Scientist: The target is a type II toxin-antitoxin system RelE/ParE family toxin from Bacillota, possibly just one domain of it: MKYDIILSEEAHSDVDSVLHYIVNVLKNPTAAKNLLDKIEKVYTDIANNPFMYAYCNNSRLQNDEYRKVVINHYVLIYRVDEAKNTVFVVRLFYGRQNYIALI

The starting binder is a nanobody, numbered sequentially along its chain: QVQLVESGGGLVQAGGSLRLSCTASGYRFRLYIMAWYRQAPGKERELVAAIDIIGTTKYADSVKGRFTISRDNTKNTVSLQMDSLKPEDTAVYYCNARLWLGSPSGGRNFWGQGTQVTVSS

This is the structural model for those sequences.
Amino acid sequence: MKYDIILSEEAHSDVDSVLHYIVNVLKNPTAAKNLLDKIEKVYTDIANNPFMYAYCNNSRLQNDEYRKVVINHYVLIYRVDEAKNTVFVVRLFYGRQNYIALI
Amino acid sequence: QVQLVESGGGLVQAGGSLRLSCTASGYRFRLYIMAWYRQAPGKERELVAAIDIIGTTKYADSVKGRFTISRDNTKNTVSLQMDSLKPEDTAVYYCNARLWLGSPSGGRNFWGQGTQVTVSS
Repeated sequence: MKYDIILSEEAHSDVDSVLHYIVNVLKNPTAAKNLLDKIEKVYTDIANNPFMYAYCNNSRLQNDEYRKVVINHYVLIYRVDEAKNTVFVVRLFYGRQNYIALI
Repeated sequence: QVQLVESGGGLVQAGGSLRLSCTASGYRFRLYIMAWYRQAPGKERELVAAIDIIGTTKYADSVKGRFTISRDNTKNTVSLQMDSLKPEDTAVYYCNARLWLGSPSGGRNFWGQGTQVTVSS
């Protein structure tokens, strides 16, 4: 069974900002393409098995059932809505950010 | 926000050629896969060609060898050169921008209004 993947508005903005930085500031479209491919593979994997990644290691985020995936230097945060057969991607953070405070 | 405007459609005889053009407005053209889709009456919209941010292309089997997609990041344009046109190529052709081809619900999609291509026998 495949789940639908839906990005929050914040997650869309996070992805756009990361890609803009890599392409336009770092001048490295190859790295941007590689990151996009890795994110798409994560979307494919969690659409097929949304429970494959662990809960966030923070009691509040874990109680709200947020899960995390590390992709290069970034952390993708999502949660599963089984009733709607949907994965909500909440944010994409740079790995040094204190994302617990930002969720 | 991206706005896409297509041009270059029209009526052409079988065996002829057309060149479609799509101009994008918006600050992030370079970030997106640019694609052409088509939709014939009563059929679902189908991918015709795509070109990613590093220039890698993908084509539907039905158009390989006849159509060529290209992009110009300086002019924010994507083009589709269509050669050896057949009546079955008749459709409305849509310009599209997206981050991923395989995960449409996981990313934003932007569509143009479409341009009609009609190939007479």

How does it sit on the toxin?

Colleague: All three CDR loops take part. CDR1 lies against the target's helical residues D16, L19, H20 and V23, and CDR2 meets target P29, A32 and K33. CDR3 sets W100 among target L36, I39, E40 and Y43, and also hydrogen-bonds to the backbone of target I5, in a strand. These structures, and every change in binding, are computed rather than measured. Each candidate carries one new nanobody mutation and is compared with the parent, the leading design at that point.

Scientist: Would G107A, in CDR3, make the binder better?

Colleague: Probably not; it looks worse in the prediction. G107 only grazes target H12, and with alanine the model cannot place the binder reliably. So light a contact explains little, though the loop may need a backbone shape that glycine allows.

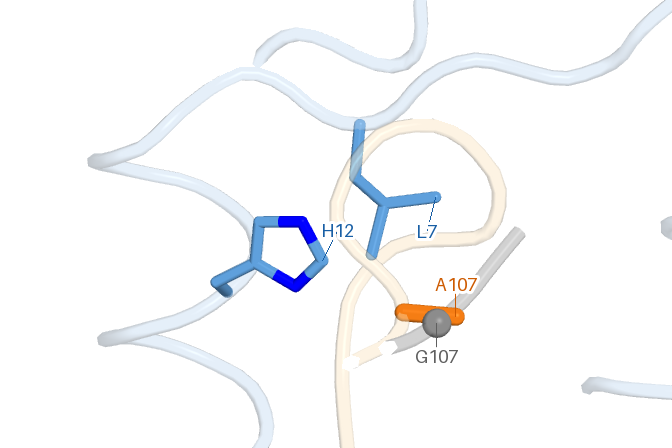
G107A near target L7 and H12, with the old side chain gray, the new one orange and target residues blue. Each close-up shows one of several predicted models, with close polar atoms joined by dashes; some don't hold up in repeat predictions, and the text doesn't count them.

Scientist: Does L99W, also in CDR3, favour or disfavour binding?

Colleague: It is predicted to disfavour it strongly. L99 lightly brushes target V15, D16, L19 and L36, while the tryptophan candidate has no dependable pose. The surroundings are mostly hydrophobic, but the large, rigid ring may not fit.

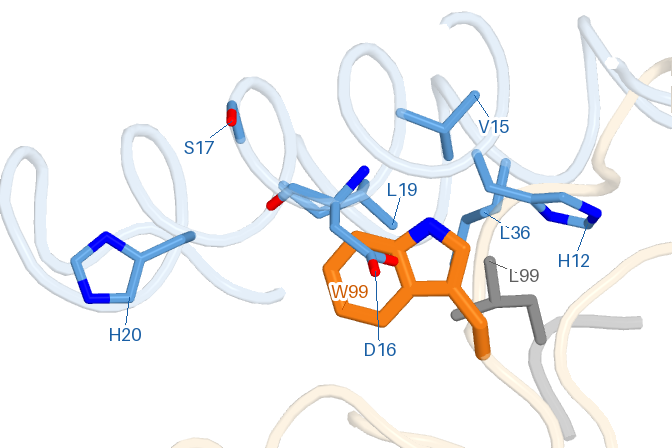
L99W with target V15, D16, L19 and L36.

Scientist: If the S105T variant were made, would it lose grip on the target?

Colleague: No, its predicted grip stays about the same. S105, in CDR3, hydrogen-bonds to the backbone of target I5, whereas threonine only skims that residue. That bond seems dispensable here, but nothing is gained, so the parent keeps serine.

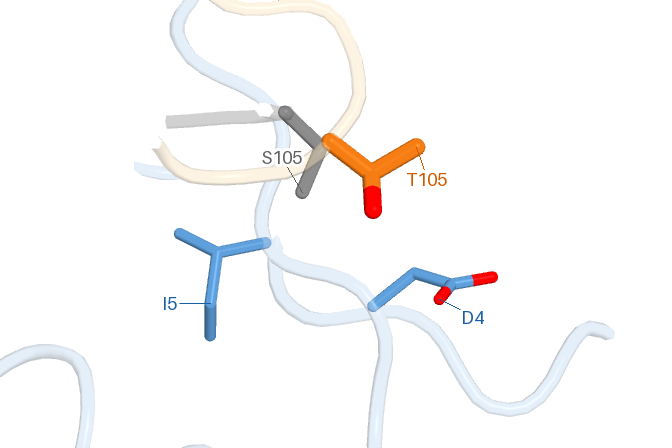
S105T beside target D4 and I5.

Scientist: What's the binding outcome of L101F, in CDR3?

Colleague: A predicted reduction. L101 makes marginal contact with target E40, and phenylalanine leaves the binder's placement uncertain. A bigger nonpolar group has little to offer a carboxylate, which may be part of the reason.

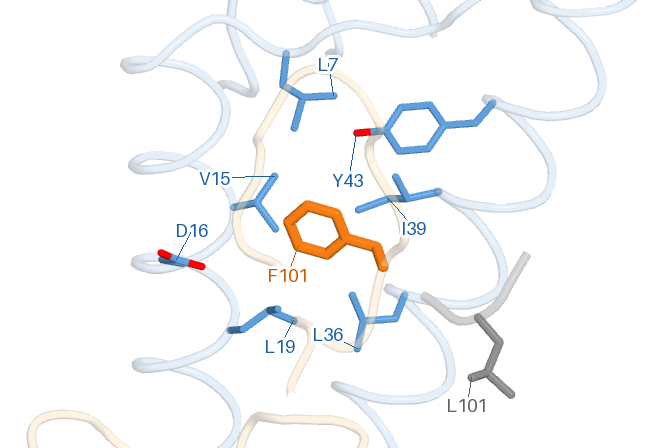
L101F with target L19, L36, I39 and Y43.

Scientist: Assess whether Y32F, in CDR1, damages binding.

Colleague: It does; predicted binding suffers badly. Y32 just reaches target D16, and without its hydroxyl no convincing complex emerges. The hydroxyl might suit that acidic neighbour or support the loop, but the contacts don't account for so large a loss.

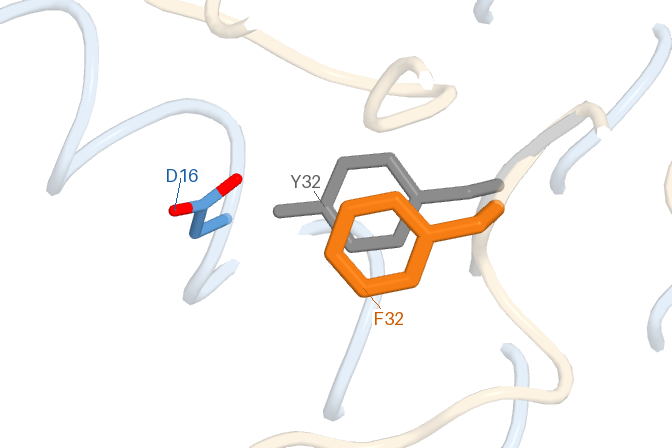
Y32F near target D16.

Scientist: Would its neighbour's mutation, L31D, make the binder better?

Colleague: Probably not; it is predicted to be far worse. L31 nestles against target L19, H20 and V23, and the aspartate candidate finds no reliable fit. Pressing a charge onto this largely hydrophobic patch probably costs hydration and forfeits leucine's packing.

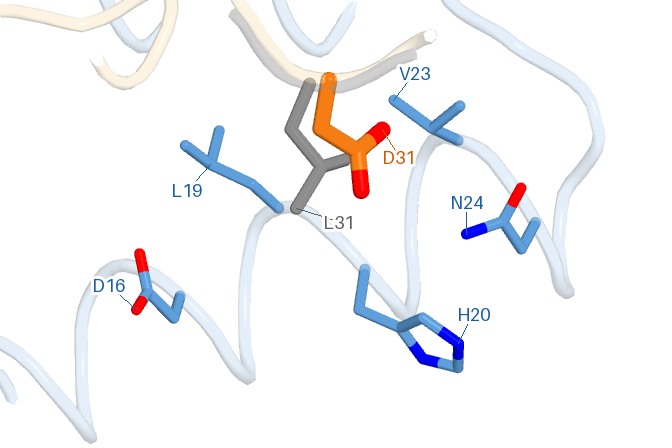
L31D facing target L19, H20 and V23.

Scientist: Comment on whether W100N, in CDR3, favours or disfavours binding.

Colleague: It heavily disfavours it, by the prediction. W100 spreads across target L36, I39, E40 and Y43 and hydrogen-bonds to the backbone of L36. With asparagine the pose becomes doubtful. A small amide can form hydrogen bonds, but presumably cannot cover that much surface.

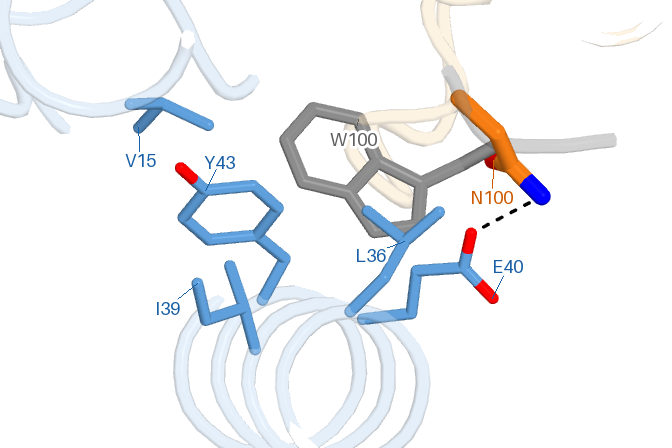
W100N among target L36, I39, E40 and Y43.

Scientist: With R28M in CDR1, would the binder lose grip?

Colleague: Yes, its grip is expected to loosen greatly. R28 lies along target D16 and H20 and hydrogen-bonds to the backbone of D16. The methionine candidate has no trustworthy placement. Methionine keeps a long, flexible chain, so the missing charge or hydrogen-bond donors may be what matters.

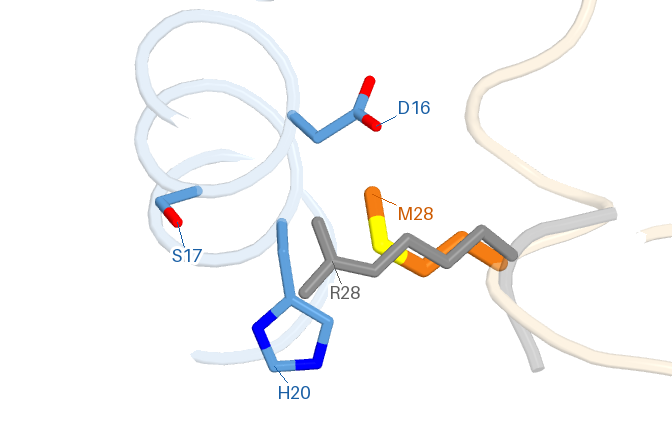
R28M beside target D16, S17 and H20.

Scientist: What's the outcome of W100I?

Colleague: A large predicted reduction. The model again fails to settle on a complex once tryptophan's contacts with target L36, I39, E40 and Y43 are disturbed. Taken with asparagine, this suggests that neither polarity nor hydrophobicity alone replaces the broad indole ring.

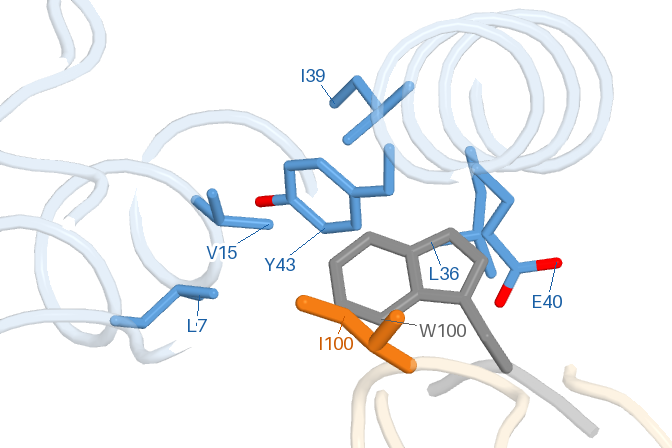
W100I among target L36, I39, E40 and Y43.

Scientist: Does R30F, in CDR1, damage binding?

Colleague: It does; computed binding falls sharply. R30 rests against target V23, and phenylalanine yields no credible arrangement. An aromatic ring might seem a good partner for valine, so that contact doesn't explain the result. Arginine's flexibility or charge could be needed.

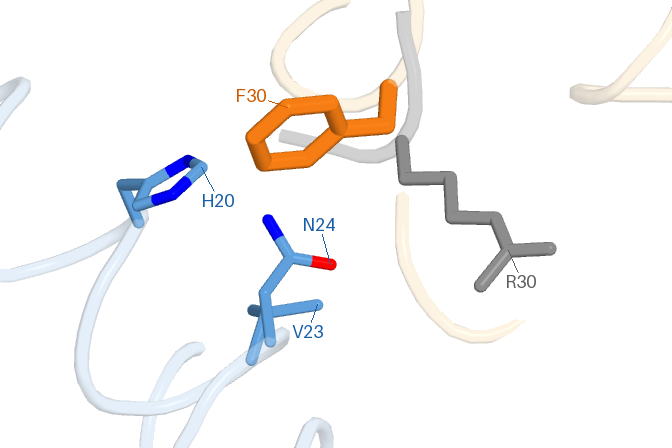
R30F near target H20, V23 and N24.

Scientist: Would D52Y, in CDR2, make the binder better?

Colleague: Probably not; the prediction is much worse. D52 sits against target K33 and forms a salt bridge with it, while tyrosine leaves the pose unresolved. It removes the negative charge and adds bulk, and either could be responsible.

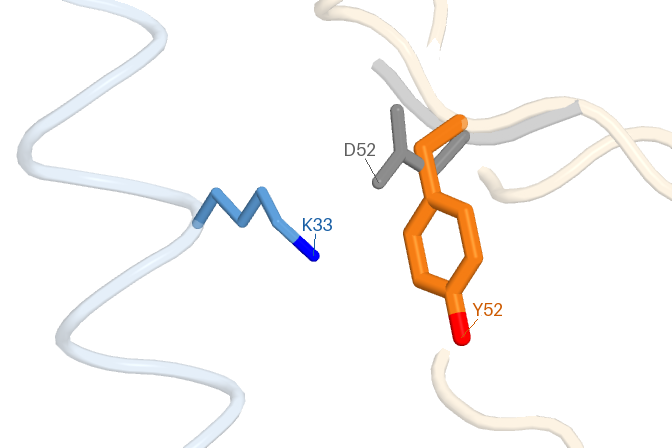
D52Y opposite target K33.

Scientist: Does G106N, in CDR3, favour or disfavour binding?

Colleague: It strongly favours predicted binding. G106 makes a backbone-to-backbone hydrogen bond with target I5. Asparagine instead leans on target I6, hydrogen-bonds to the backbone of L7, and uses its own backbone to bond with H12. Elsewhere, binder W100 gains contact with target V15, and binder S103 with target I5 and Y43. The amide seems well suited to the strand's exposed backbone and may help seat the whole loop. This candidate becomes the parent.

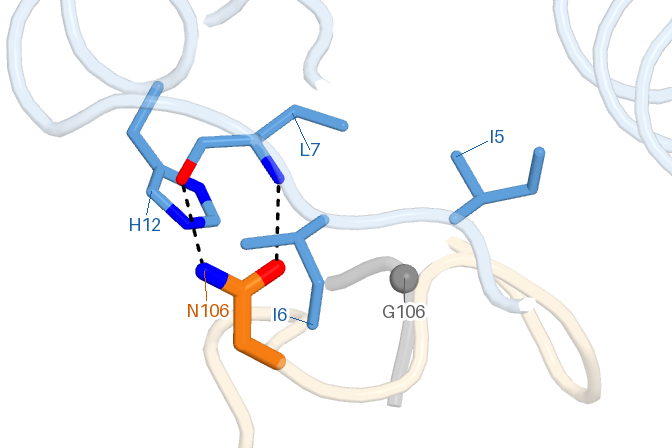
G106N with target I5, I6, L7 and H12.

Scientist: If R30W were added to that parent, would it lose grip?

Colleague: Yes, the modelled grip loosens a great deal. Here R30 only brushes target V23 and N24, yet tryptophan gives no dependable pose. As with phenylalanine, a stiff ring appears a poor substitute, for reasons these light contacts don't reveal.

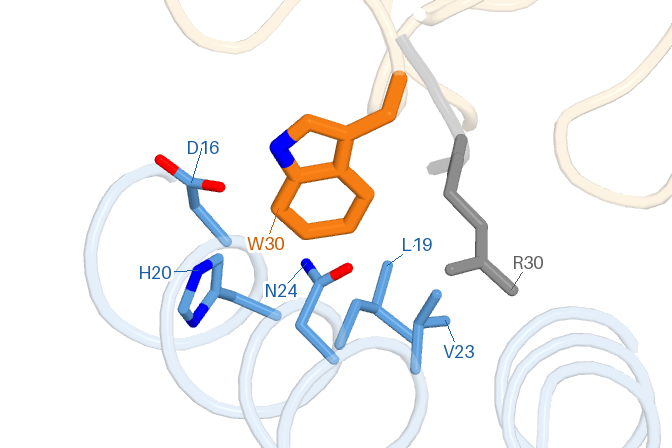
R30W near target H20, V23 and N24.

Scientist: What's the binding outcome of D52T?

Colleague: A steep predicted reduction. Threonine cannot reproduce the salt bridge from D52 to target K33, and the binder's position becomes uncertain. Since threonine is small, bulk alone is unlikely to explain the losses at this position.

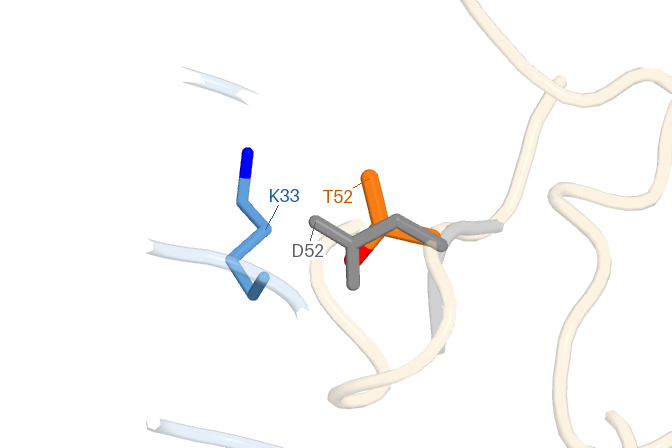
D52T opposite target K33.

Scientist: Assess whether L99T damages binding.

Colleague: It does; binding is expected to suffer severely. In this parent L99 presses against target L19, and the threonine candidate cannot be placed with confidence. A shorter, more polar side chain probably leaves that surface uncovered. With tryptophan also disfavoured, leucine's size and shape seem important.

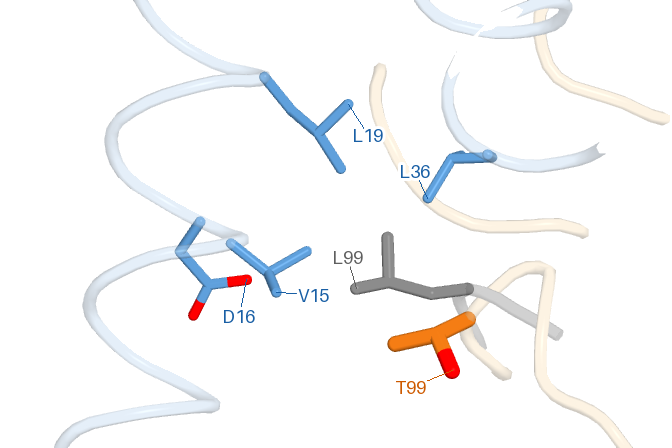
L99T with target V15, D16, L19 and L36.

Scientist: Would L101H make the binder better?

Colleague: Probably, yes; predicted binding improves. Leucine hardly meets target E40, but histidine hydrogen-bonds to it through both side chain and backbone, and the backbone of binder S103 bonds to E40 too. In exchange, binder W100 loses its hydrogen bond to target L36, S103 its contact with target I5, and R108 its salt bridge to target E9. Given that phenylalanine fared worse in the starting design, the benefit plausibly comes from a ring that can donate a hydrogen bond. The parent now carries G106N and L101H.

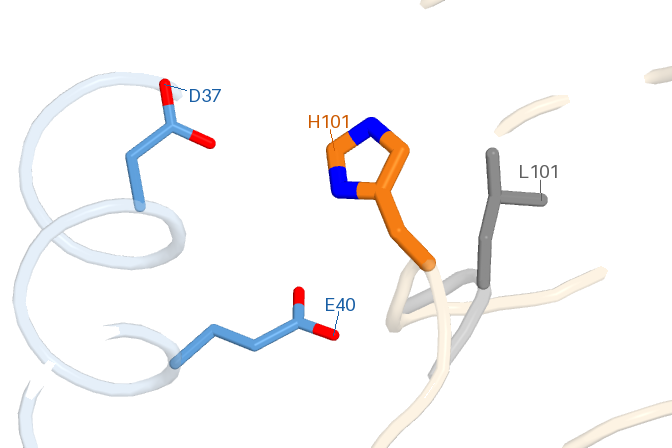
L101H beside target D37 and E40.

Scientist: Comment on whether D52E favours or disfavours binding.

Colleague: It is predicted to disfavour it greatly. Glutamate keeps the charge that pairs D52 with target K33, yet no convincing complex forms in the model. Alongside tyrosine and threonine, that suggests the site needs aspartate's short reach as well as its charge.

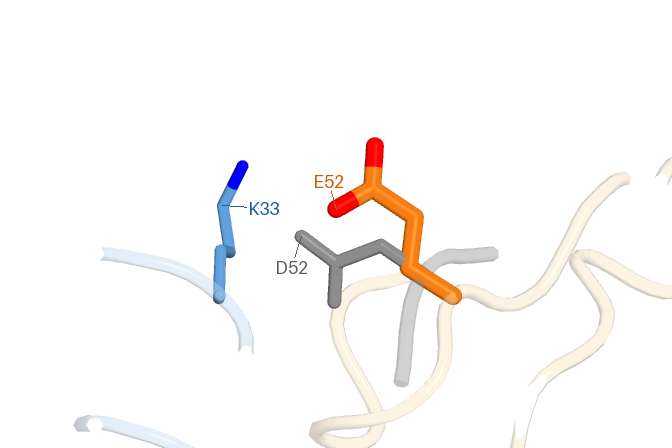
D52E opposite target K33.

Scientist: If R30F were made in this parent, would it lose grip?

Colleague: Yes, its predicted grip is far weaker. R30 lies against target V23, and phenylalanine again leaves the pose in doubt. The changes in CDR3 apparently do not make this CDR1 position more tolerant.

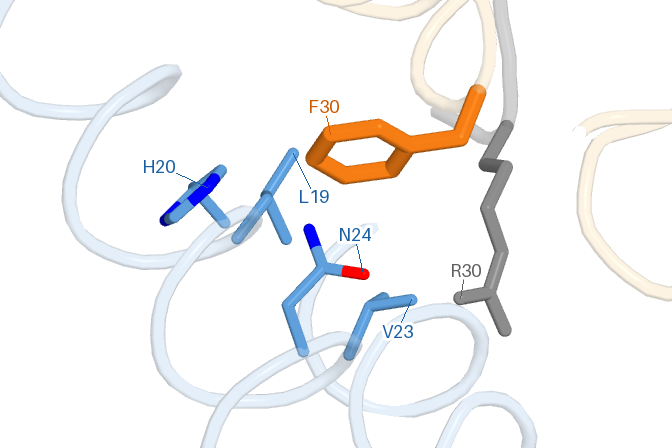
R30F with target L19, H20, V23 and N24.

Scientist: What's the binding outcome of N106S?

Colleague: A large predicted reduction. N106 contacts target I6, hydrogen-bonds to the backbone of L7, and here bonds to H12 through both backbone and side chain. Serine gives no reliable placement. Its short hydroxyl probably cannot span the partners that the amide reaches.

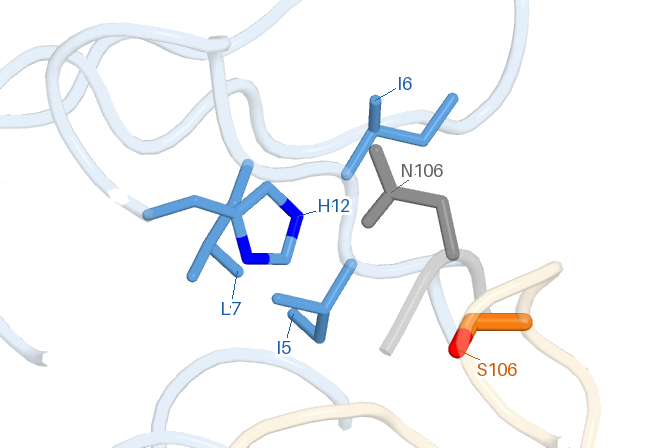
N106S with target I5, I6, L7 and H12.

Scientist: Which design comes out best overall?

Colleague: The one carrying G106N and L101H. It is predicted to bind far better than the start, although its modelled interface is only moderately confident. Its sequence is: QVQLVESGGGLVQAGGSLRLSCTASGYRFRLYIMAWYRQAPGKERELVAAIDIIGTTKYADSVKGRFTISRDNTKNTVSLQMDSLKPEDTAVYYCNARLWHGSPSNGRNFWGQGTQVTVSS

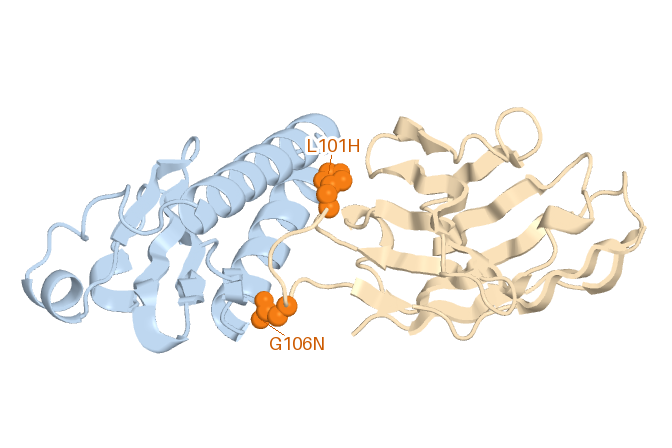
The whole final complex, with the target pale blue, the binder pale orange and the side chains that differ from the start as orange spheres.

Scientist: So what does this target want from a binder?

Colleague: The predictions favour well-fitted hydrophobic side chains on the helices: binder L31 against target L19, H20 and V23, L99 against target L19 and L36, and the broad ring of W100 across target V15, L36, I39, E40 and Y43. Binder I53 and I54 add contact around target K33, though neither is varied here.

Around these, the predictions favour polar groups of suitable length: binder D52 for target K33, H101 for target E40, and N106 for the target's L7 backbone and H12. Binder R108 pairs with target D16, and position 105 tolerates threonine in the starting design. R28, R30, Y32 and G107 look worth keeping, even though their contacts are light or, for R28, no longer evident in the final model.

The predictions argue against a charge at binder position 31, aromatic rings at 30, smaller side chains at 100 or 106, and a purely nonpolar ring at 101. They also warn against resizing L99 or replacing D52, even with another acid.